The site on small ribosomal subunit protein bS20 from Synechococcus sp. poses a problem of mixed chemistry. Its largely helical surface places nonpolar side chains among charged ones, so a binder must exclude water from some groups while leaving others a polar partner. The binder here is a nanobody, and both chains are numbered sequentially, without an antibody numbering scheme. All structures and outcomes are computed predictions, untested by experiment.

Target sequence: MANNKSSKKRVEIGERNRLQNKAYKSALRTLMKRCFTACSAYIEAPGDEAKTTLTTSLNAAFSKIDKAVKRGVMHRNAGAHQKSRLSIAVKRAIEPSVS

Starting nanobody: QVQLQESGGGSVQPGGSLTLSCAASGYAPDVLRTGWFRQAPGKENEGVAAIYIKSGRTTYADSVKGRFTISRDNAKDTVYLRMNSLKPEDTAIYYCASLRFDPEREEYYTYWGQGTQVTVSS

Folding the sequences together gives this model.
């Protein structure tokens, strides 16, 4: 005889986990886009304020990636790949333009 | 895909002038900065001048300040390098380079032209 309460609870837990993972990935995507936007803004107008915005957005995206890996939402290798993409973009943004 | 084509190179005597053009064609992600680079035989690639598209800000290497002027024609998507008071040490292959962002790939690319020869002989 199937346990309807136990089966219903597993379905509800599975749906909550799926929704939380989707929300987490969407938030990470937003933070990454914000970091790329900050890189482009720094390239167009270098300065202390633009560098602070860039650094803050990079740190926020890194923190979200680390938490995603810790929670099992993202594999460690995927997290490292995303951090590498962000690091490369930041390095290109702060490099001297005429050299 | 963006294609960059330089033109306007040639031979001039010292003190002469040339204007280089860099025309962009094809699909172009957002342009952030377009610049000129040069490479003399046996030397490293050297940045010469750049123009930032949104702000219009320009930068120049110290060796060319006061002699070279970078400008942009928005209507033609063309960047110019006006070179005055040319010296033999300005002899090099000049490359146009465009820093662009591809939002689909979320990557920055530098697109290079094929180069145009500038020779200043004394």
């Amino acid at each position: 005889m199937a346990n309807n309460k136990s089966s219903k609870k597993r379905v509800e837990i599975g749906e909550r986990n799926r929704l939380q993972n989707k929300a987490y990935k969407s938030a990470l995507r937003t933070l990454m886009k914000r970091c790329f936007t900050a890189c482009s803004a720094y390239i167009e107008a270098p300065g202390d304020e633009a560098k602070t915005t860039l650094t803050t957005s990079l740190n926020a995206a890194f923190s979200k990636i680390d938490k995603a890996v810790k929670r099992g939402v993202m594999h460690r290798n995927a997290g490292a790949h995303q951090k590498s993409r962000l690091s490369i973009a930041v390095k290109r943004a702060i490099e001297p333009s005429v050299s | 895909q963006v294609q960059l084509q330089e033109s306007g190179g040639g031979s001039v005597q010292p003190g002469g002038s040339l204007t280089l053009s860099c025309a962009a064609s094809g699909y172009a992600p957002d342009v952030l900065r377009t610049g000129w680079f040069r490479q003399a035989p046996g030397k490293e690639n050297e940045g010469v001048a750049a123009i930032y598209i949104k702000s219009g800000r320009t930068t120049y290497a110290d060796s060319v300040k006061g002699r070279f002027t970078i400008s942009r024609d928005n209507a033609k998507d063309t960047v110019y390098l006006r070179m005055n008071s040319l010296k033999p040490e300005d002899t090099a292959i000049y490359y146009c380079a465009s820093l662009r962002f591809d939002p689909e790939r979320e990557e920055y690319y530098t697109y290079w032209g094929q180069g145009t020869q500038v020779t200043v002989s004394s």

Each round mutates the nanobody and compares the result with the baseline, the best design so far.

Round 1 makes V31H+L99A, in CDR1 and CDR3. The starting design has no reliable placement on the target, so neither old residue has assignable contacts. Predicted binding is weaker. The variant is also unplaced, leaving no structural explanation, and the baseline stands.

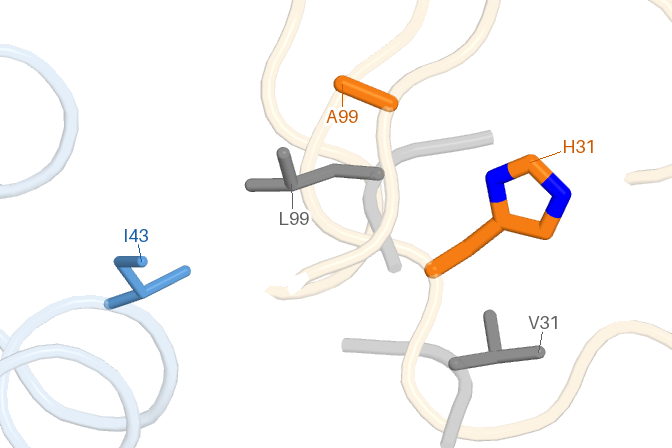
V31H+L99A near target I43, with old side chains in gray, new ones in orange and target residues in blue. The close-ups each come from a single predicted structure, whose polar contacts are dashed; the text counts only contacts that most of the models share.

Round 2 tries K54N+Y108V, in CDR2 and CDR3, again without known contacts. The pair is expected to reduce affinity and is dropped. It removes a charge and an aromatic ring, but with the complex still uncertain, neither loss can be blamed.

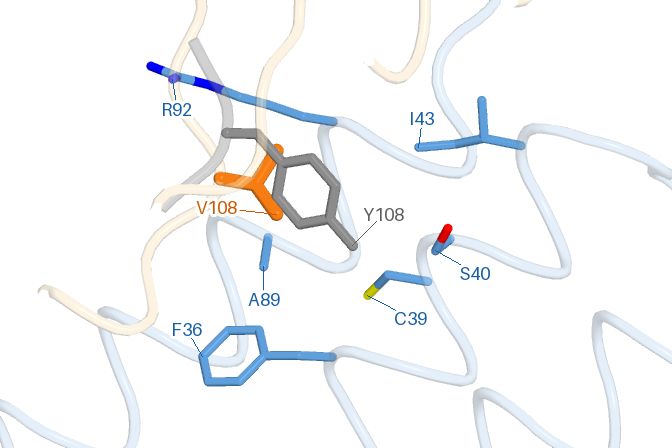
Y108V with target F36, C39, S40, I43, A89 and R92.

Round 3 introduces E106I+Y108F at two CDR3 positions with no established partners. Computed binding goes up sharply, and this becomes the baseline. In the now well-defined complex, I106 lies against target R29, M32, K33 and F36, and its backbone hydrogen-bonds to target R85. F108 meets target F36, C39 and A89. Removing a carboxylate and a hydroxyl probably lets the loop bury itself against this largely nonpolar patch, although the two contributions are not separated.

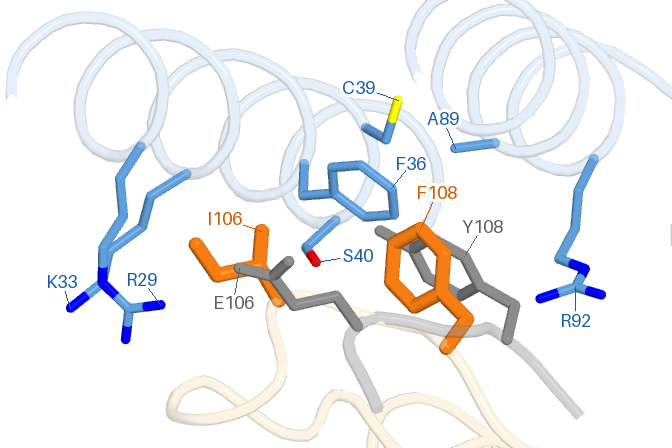
E106I+Y108F with target R29, K33, F36, C39, S40, A89 and R92.

Round 4 tests K54R+F101L. K54 touches target E44 and hydrogen-bonds to it through its own backbone, while F101, in CDR3, rests on target F36. Predicted binding is essentially unchanged, so the baseline is kept. Both replacements preserve these contacts, as suits their similar chemistry. Added contacts, from binder R57 to the target E44 backbone and from binder F108 to target I43, bring no evident benefit.

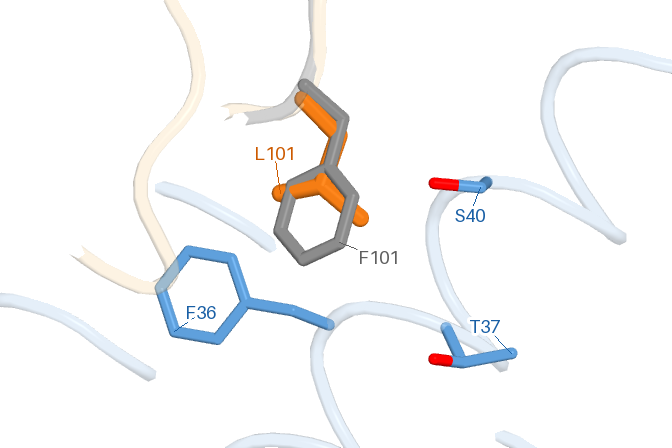
F101L beside target F36, T37 and S40.

Round 5 makes K54H+F101V at the same contacts with target E44 and F36. This variant is expected to be a much weaker binder and is discarded. It has no dependable pose. Since arginine and leucine are tolerated, histidine may lack the needed charge or flexibility, or valine the needed reach.

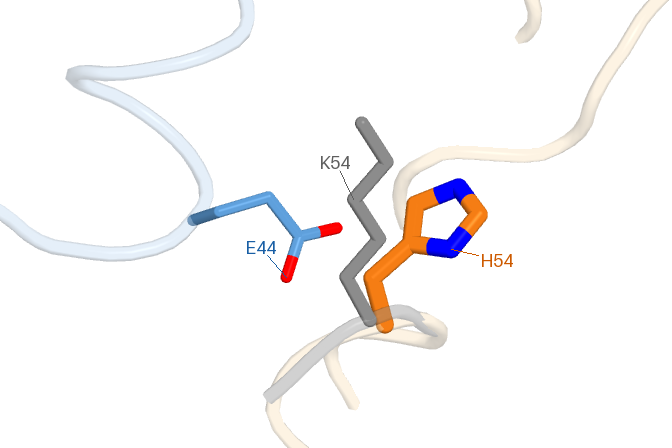
K54H beside target E44.

Round 6 applies Y109G to a CDR3 residue that only grazes target R92. The mutation is expected to hurt and is not retained. Glycine keeps the marginal contact, but binder E107 loses its salt bridge to target R85. The tyrosine may support the loop's shape, which flexible glycine would loosen.

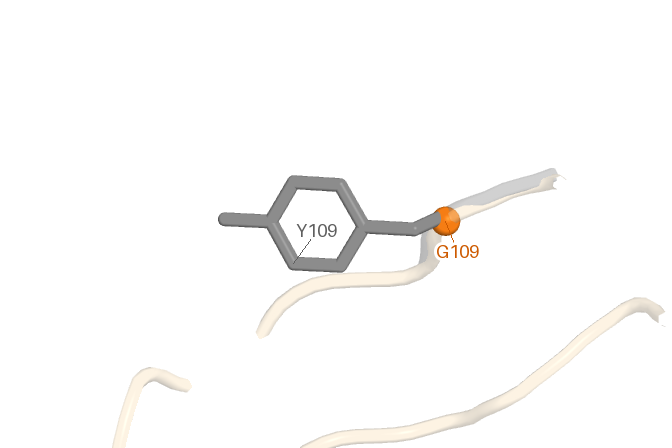
Y109G, with no target residue close enough to be drawn.

Round 7 combines E104I+I106E in CDR3. The backbone of E104 hydrogen-bonds to target R29, and I106 covers the patch around target M32 and F36. Computed binding goes down steeply, and the baseline holds. The model no longer settles on a complex. Returning a charge to the nonpolar patch is a plausible cause, though E104I may contribute.

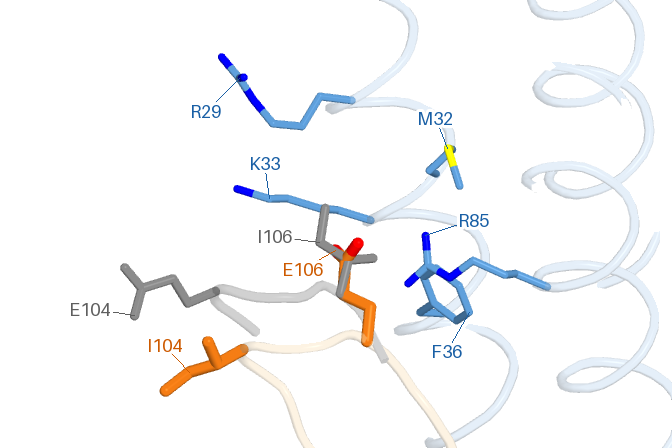
E104I+I106E with target R29, M32, K33, F36 and R85.

Round 8 makes I53S+S55T in CDR2. I53 has little contact with target E44, whereas S55 hydrogen-bonds to both its side chain and its backbone. The pair is expected to enhance affinity and is carried forward. S53 now makes a backbone hydrogen bond to that glutamate, and T55 keeps the serine's bonds while adding packing. The smaller residue at 53 may let the loop approach more closely, and threonine supplies a methyl group without sacrificing the hydroxyl.

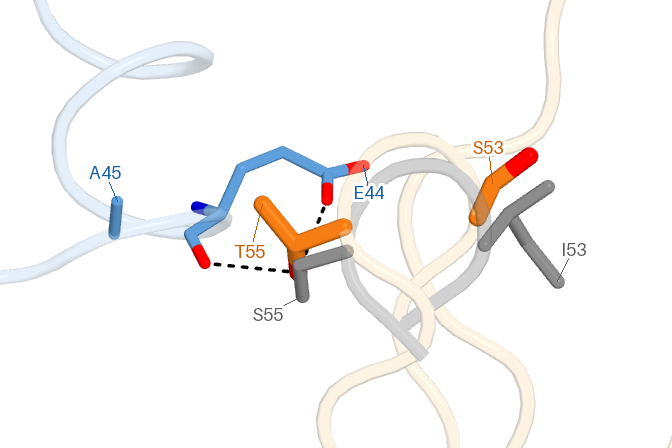
I53S+S55T with target E44 and A45.

Round 9 examines E107F+F108A. E107 forms the salt bridge with target R85, and F108 contacts target F36, C39 and A89. Predicted binding is far weaker, and both mutations are rejected. No credible pose remains, perhaps because an ion pair and a large nonpolar anchor disappear together.

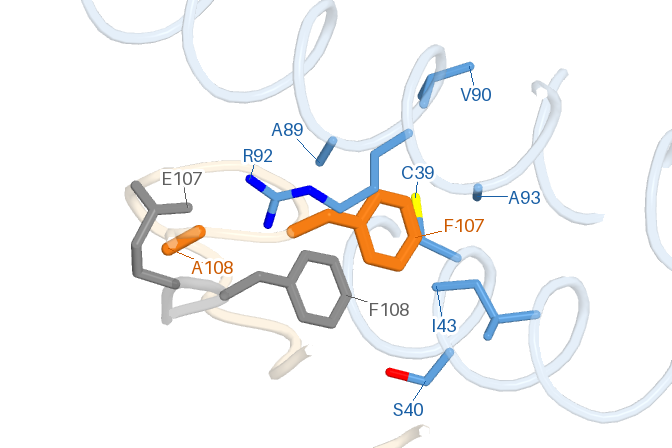
E107F+F108A laid onto the earlier design's pose, with target C39, S40, I43, A89, V90, R92 and A93.

Round 10 introduces Y52K+R57Y in CDR2. Y52 lies on target I43 and E44 and hydrogen-bonds to target S97. R57 bonds to the backbone of target I43 and E44 and touches target P46. The pair is expected to reduce affinity greatly and is set aside. The binding mode becomes uncertain. Lysine lacks the ring's broad face, and tyrosine cannot match arginine's several hydrogen-bond donors, so either could be responsible.

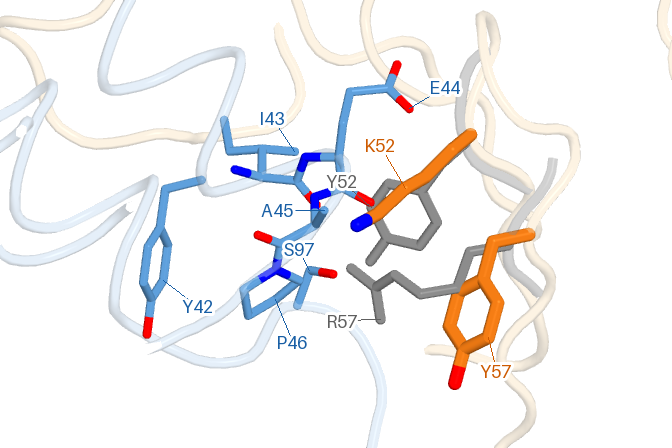
Y52K+R57Y laid onto the earlier design's pose, with target Y42, I43, E44, A45, P46 and S97.

Round 11 tests L32F, where the CDR1 leucine sits against target S40. Computed binding goes down markedly, so leucine stays. The variant cannot be placed with confidence, suggesting that a rigid, larger ring crowds either the target helix or the neighboring binder loops.

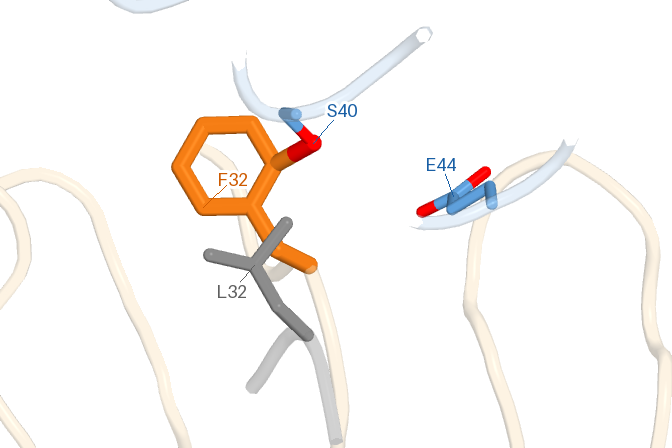
L32F near target S40 and E44.

Round 12 makes I106E+F108Y, restoring the starting residues at the two positions that flank target F36. Predicted binding is much weaker, and the baseline is unchanged. E106 gains a salt bridge to target R85 but loses contact with target R29, M32 and K33, and binder E104 loses its bond to target R29. Y108 hydrogen-bonds to target S40 and to the nearby helix backbone. These polar interactions apparently fail to repay the lost packing and the cost of stripping water from the new groups.

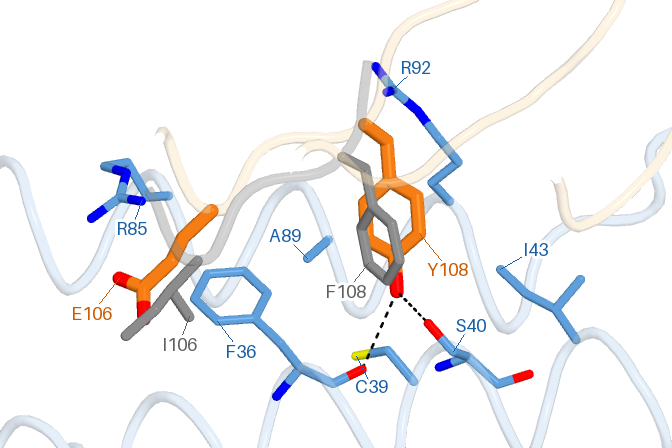
I106E+F108Y with target F36, C39, S40, I43, R85, A89 and R92.

Round 13 tries R105K in CDR3, where the arginine's backbone hydrogen-bonds to target R85. Computed binding stays about level, and the mutation is not adopted. Lysine only brushes target R85, which suggests that this bond matters little.

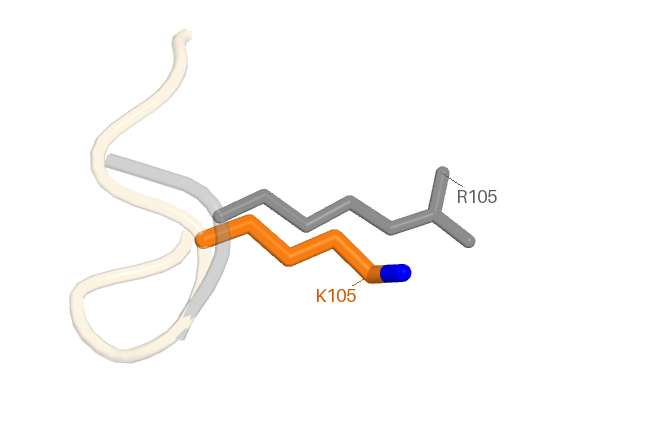
R105K, with no target residue within drawing range.

Round 14 pairs S53L+L99I. S53 makes its backbone bond to target E44, and L99 leans on target R92. The variant is expected to be a far weaker binder and is dropped. It lacks a trustworthy pose. Renewed bulk at 53 may displace CDR2, or branching near the backbone at 99 may distort CDR3.

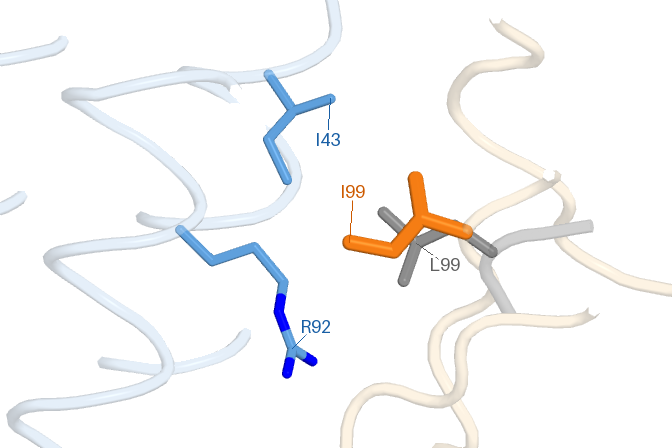
L99I with target I43 and R92.

Round 15 applies T110D to a CDR3 threonine in marginal contact with target R92. The mutation is expected to help and joins the baseline. D110 forms a salt bridge with that arginine, while binder R105 loses its backbone bond to target R85. The gain probably comes from pairing charges at the patch's edge without giving up nonpolar packing.

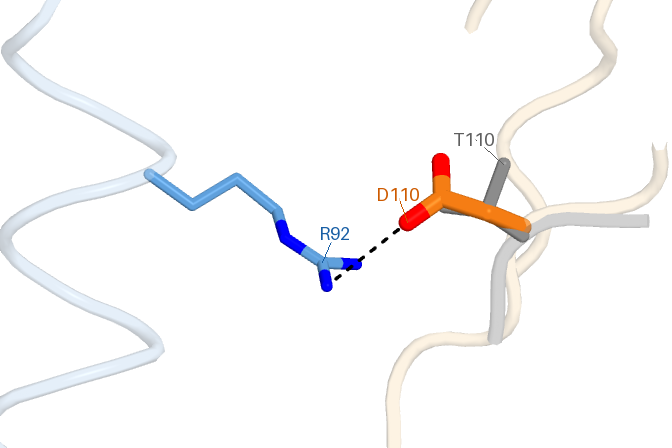
T110D beside target R92.

Round 16 makes Y52F+I106V. Y52 contacts target I43 and E44, and I106 spans target R29, M32, K33 and F36. Predicted binding is substantially weaker, so neither is kept. F52 retains the ring's contacts, but V106 no longer reaches target R29, and binder F108 loses a contact with target R92. Poorer filling of the patch is a likely factor, although the missing hydroxyl at 52 may also matter.

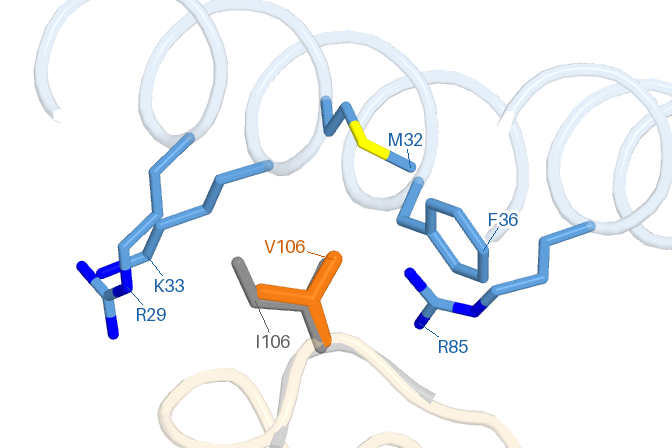
I106V with target R29, M32, K33, F36 and R85.

Round 17 tests R33Y, replacing a CDR1 arginine that hydrogen-bonds to target S97. Affinity is expected to be about the same, and the baseline remains. Y33 instead rests on target I43, while binder F108 loses contact with target S40. The gains and losses appear to cancel.

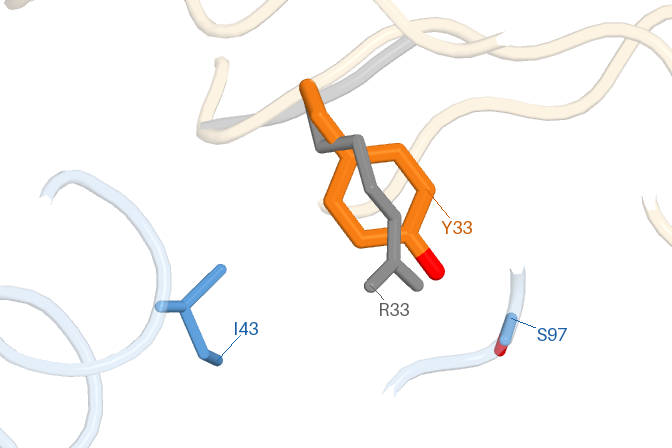
R33Y with target I43 and S97.

Round 18 combines T55V+L99P. T55 makes several hydrogen bonds to target E44, and L99 lies against target I43 and R92. Computed binding goes down heavily, and the pair is rejected. No reliable complex is found. Valine lacks threonine's hydroxyl and proline constrains the backbone, so either could undo the fit.

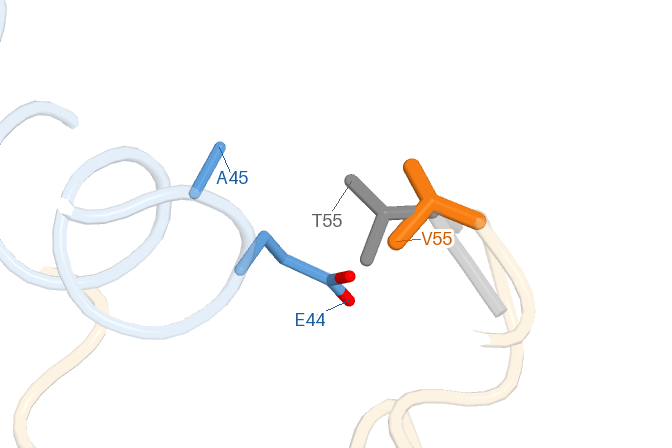
T55V laid onto the earlier design's pose, with target E44 and A45.

The best design overall is the baseline from round 15, carrying I53S+S55T+E106I+Y108F+T110D. It has a confidently modelled interface and is expected to be a much stronger binder than the starting nanobody.

Final nanobody: QVQLQESGGGSVQPGGSLTLSCAASGYAPDVLRTGWFRQAPGKENEGVAAIYSKTGRTTYADSVKGRFTISRDNAKDTVYLRMNSLKPEDTAIYYCASLRFDPERIEFYDYWGQGTQVTVSS

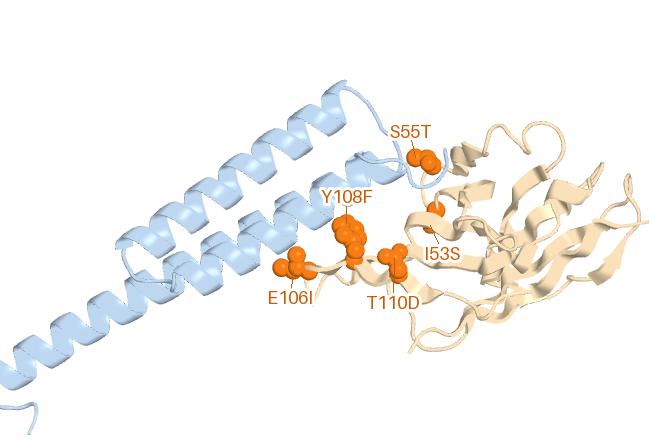
The whole final complex, with the target pale blue, the binder pale orange and side chains that differ from the start as orange spheres.

The predictions favor a nonpolar CDR3 core with polar partners around it. Binder I106 and F108 cover the target surface around M32, F36, C39 and A89, supported by L99 and by phenylalanine or leucine at 101. At the rim, binder D110 supplies an acid for target R92. CDR2 holds target I43 and E44, preferably with tyrosine at 52, a small residue at 53, lysine or arginine at 54, threonine at 55 and arginine at 57. Binder positions 33 and 105 tolerate the alternatives tried.

The models disfavor phenylalanine at binder position 32 and glycine at 109. Evidence from paired mutations, which is less specific, also argues against charge at 106, a hydroxyl at 108, smaller side chains at either, and replacing L99. Above all, the predictions favor keeping the central packing intact over trading it for extra hydrogen bonds or salt bridges.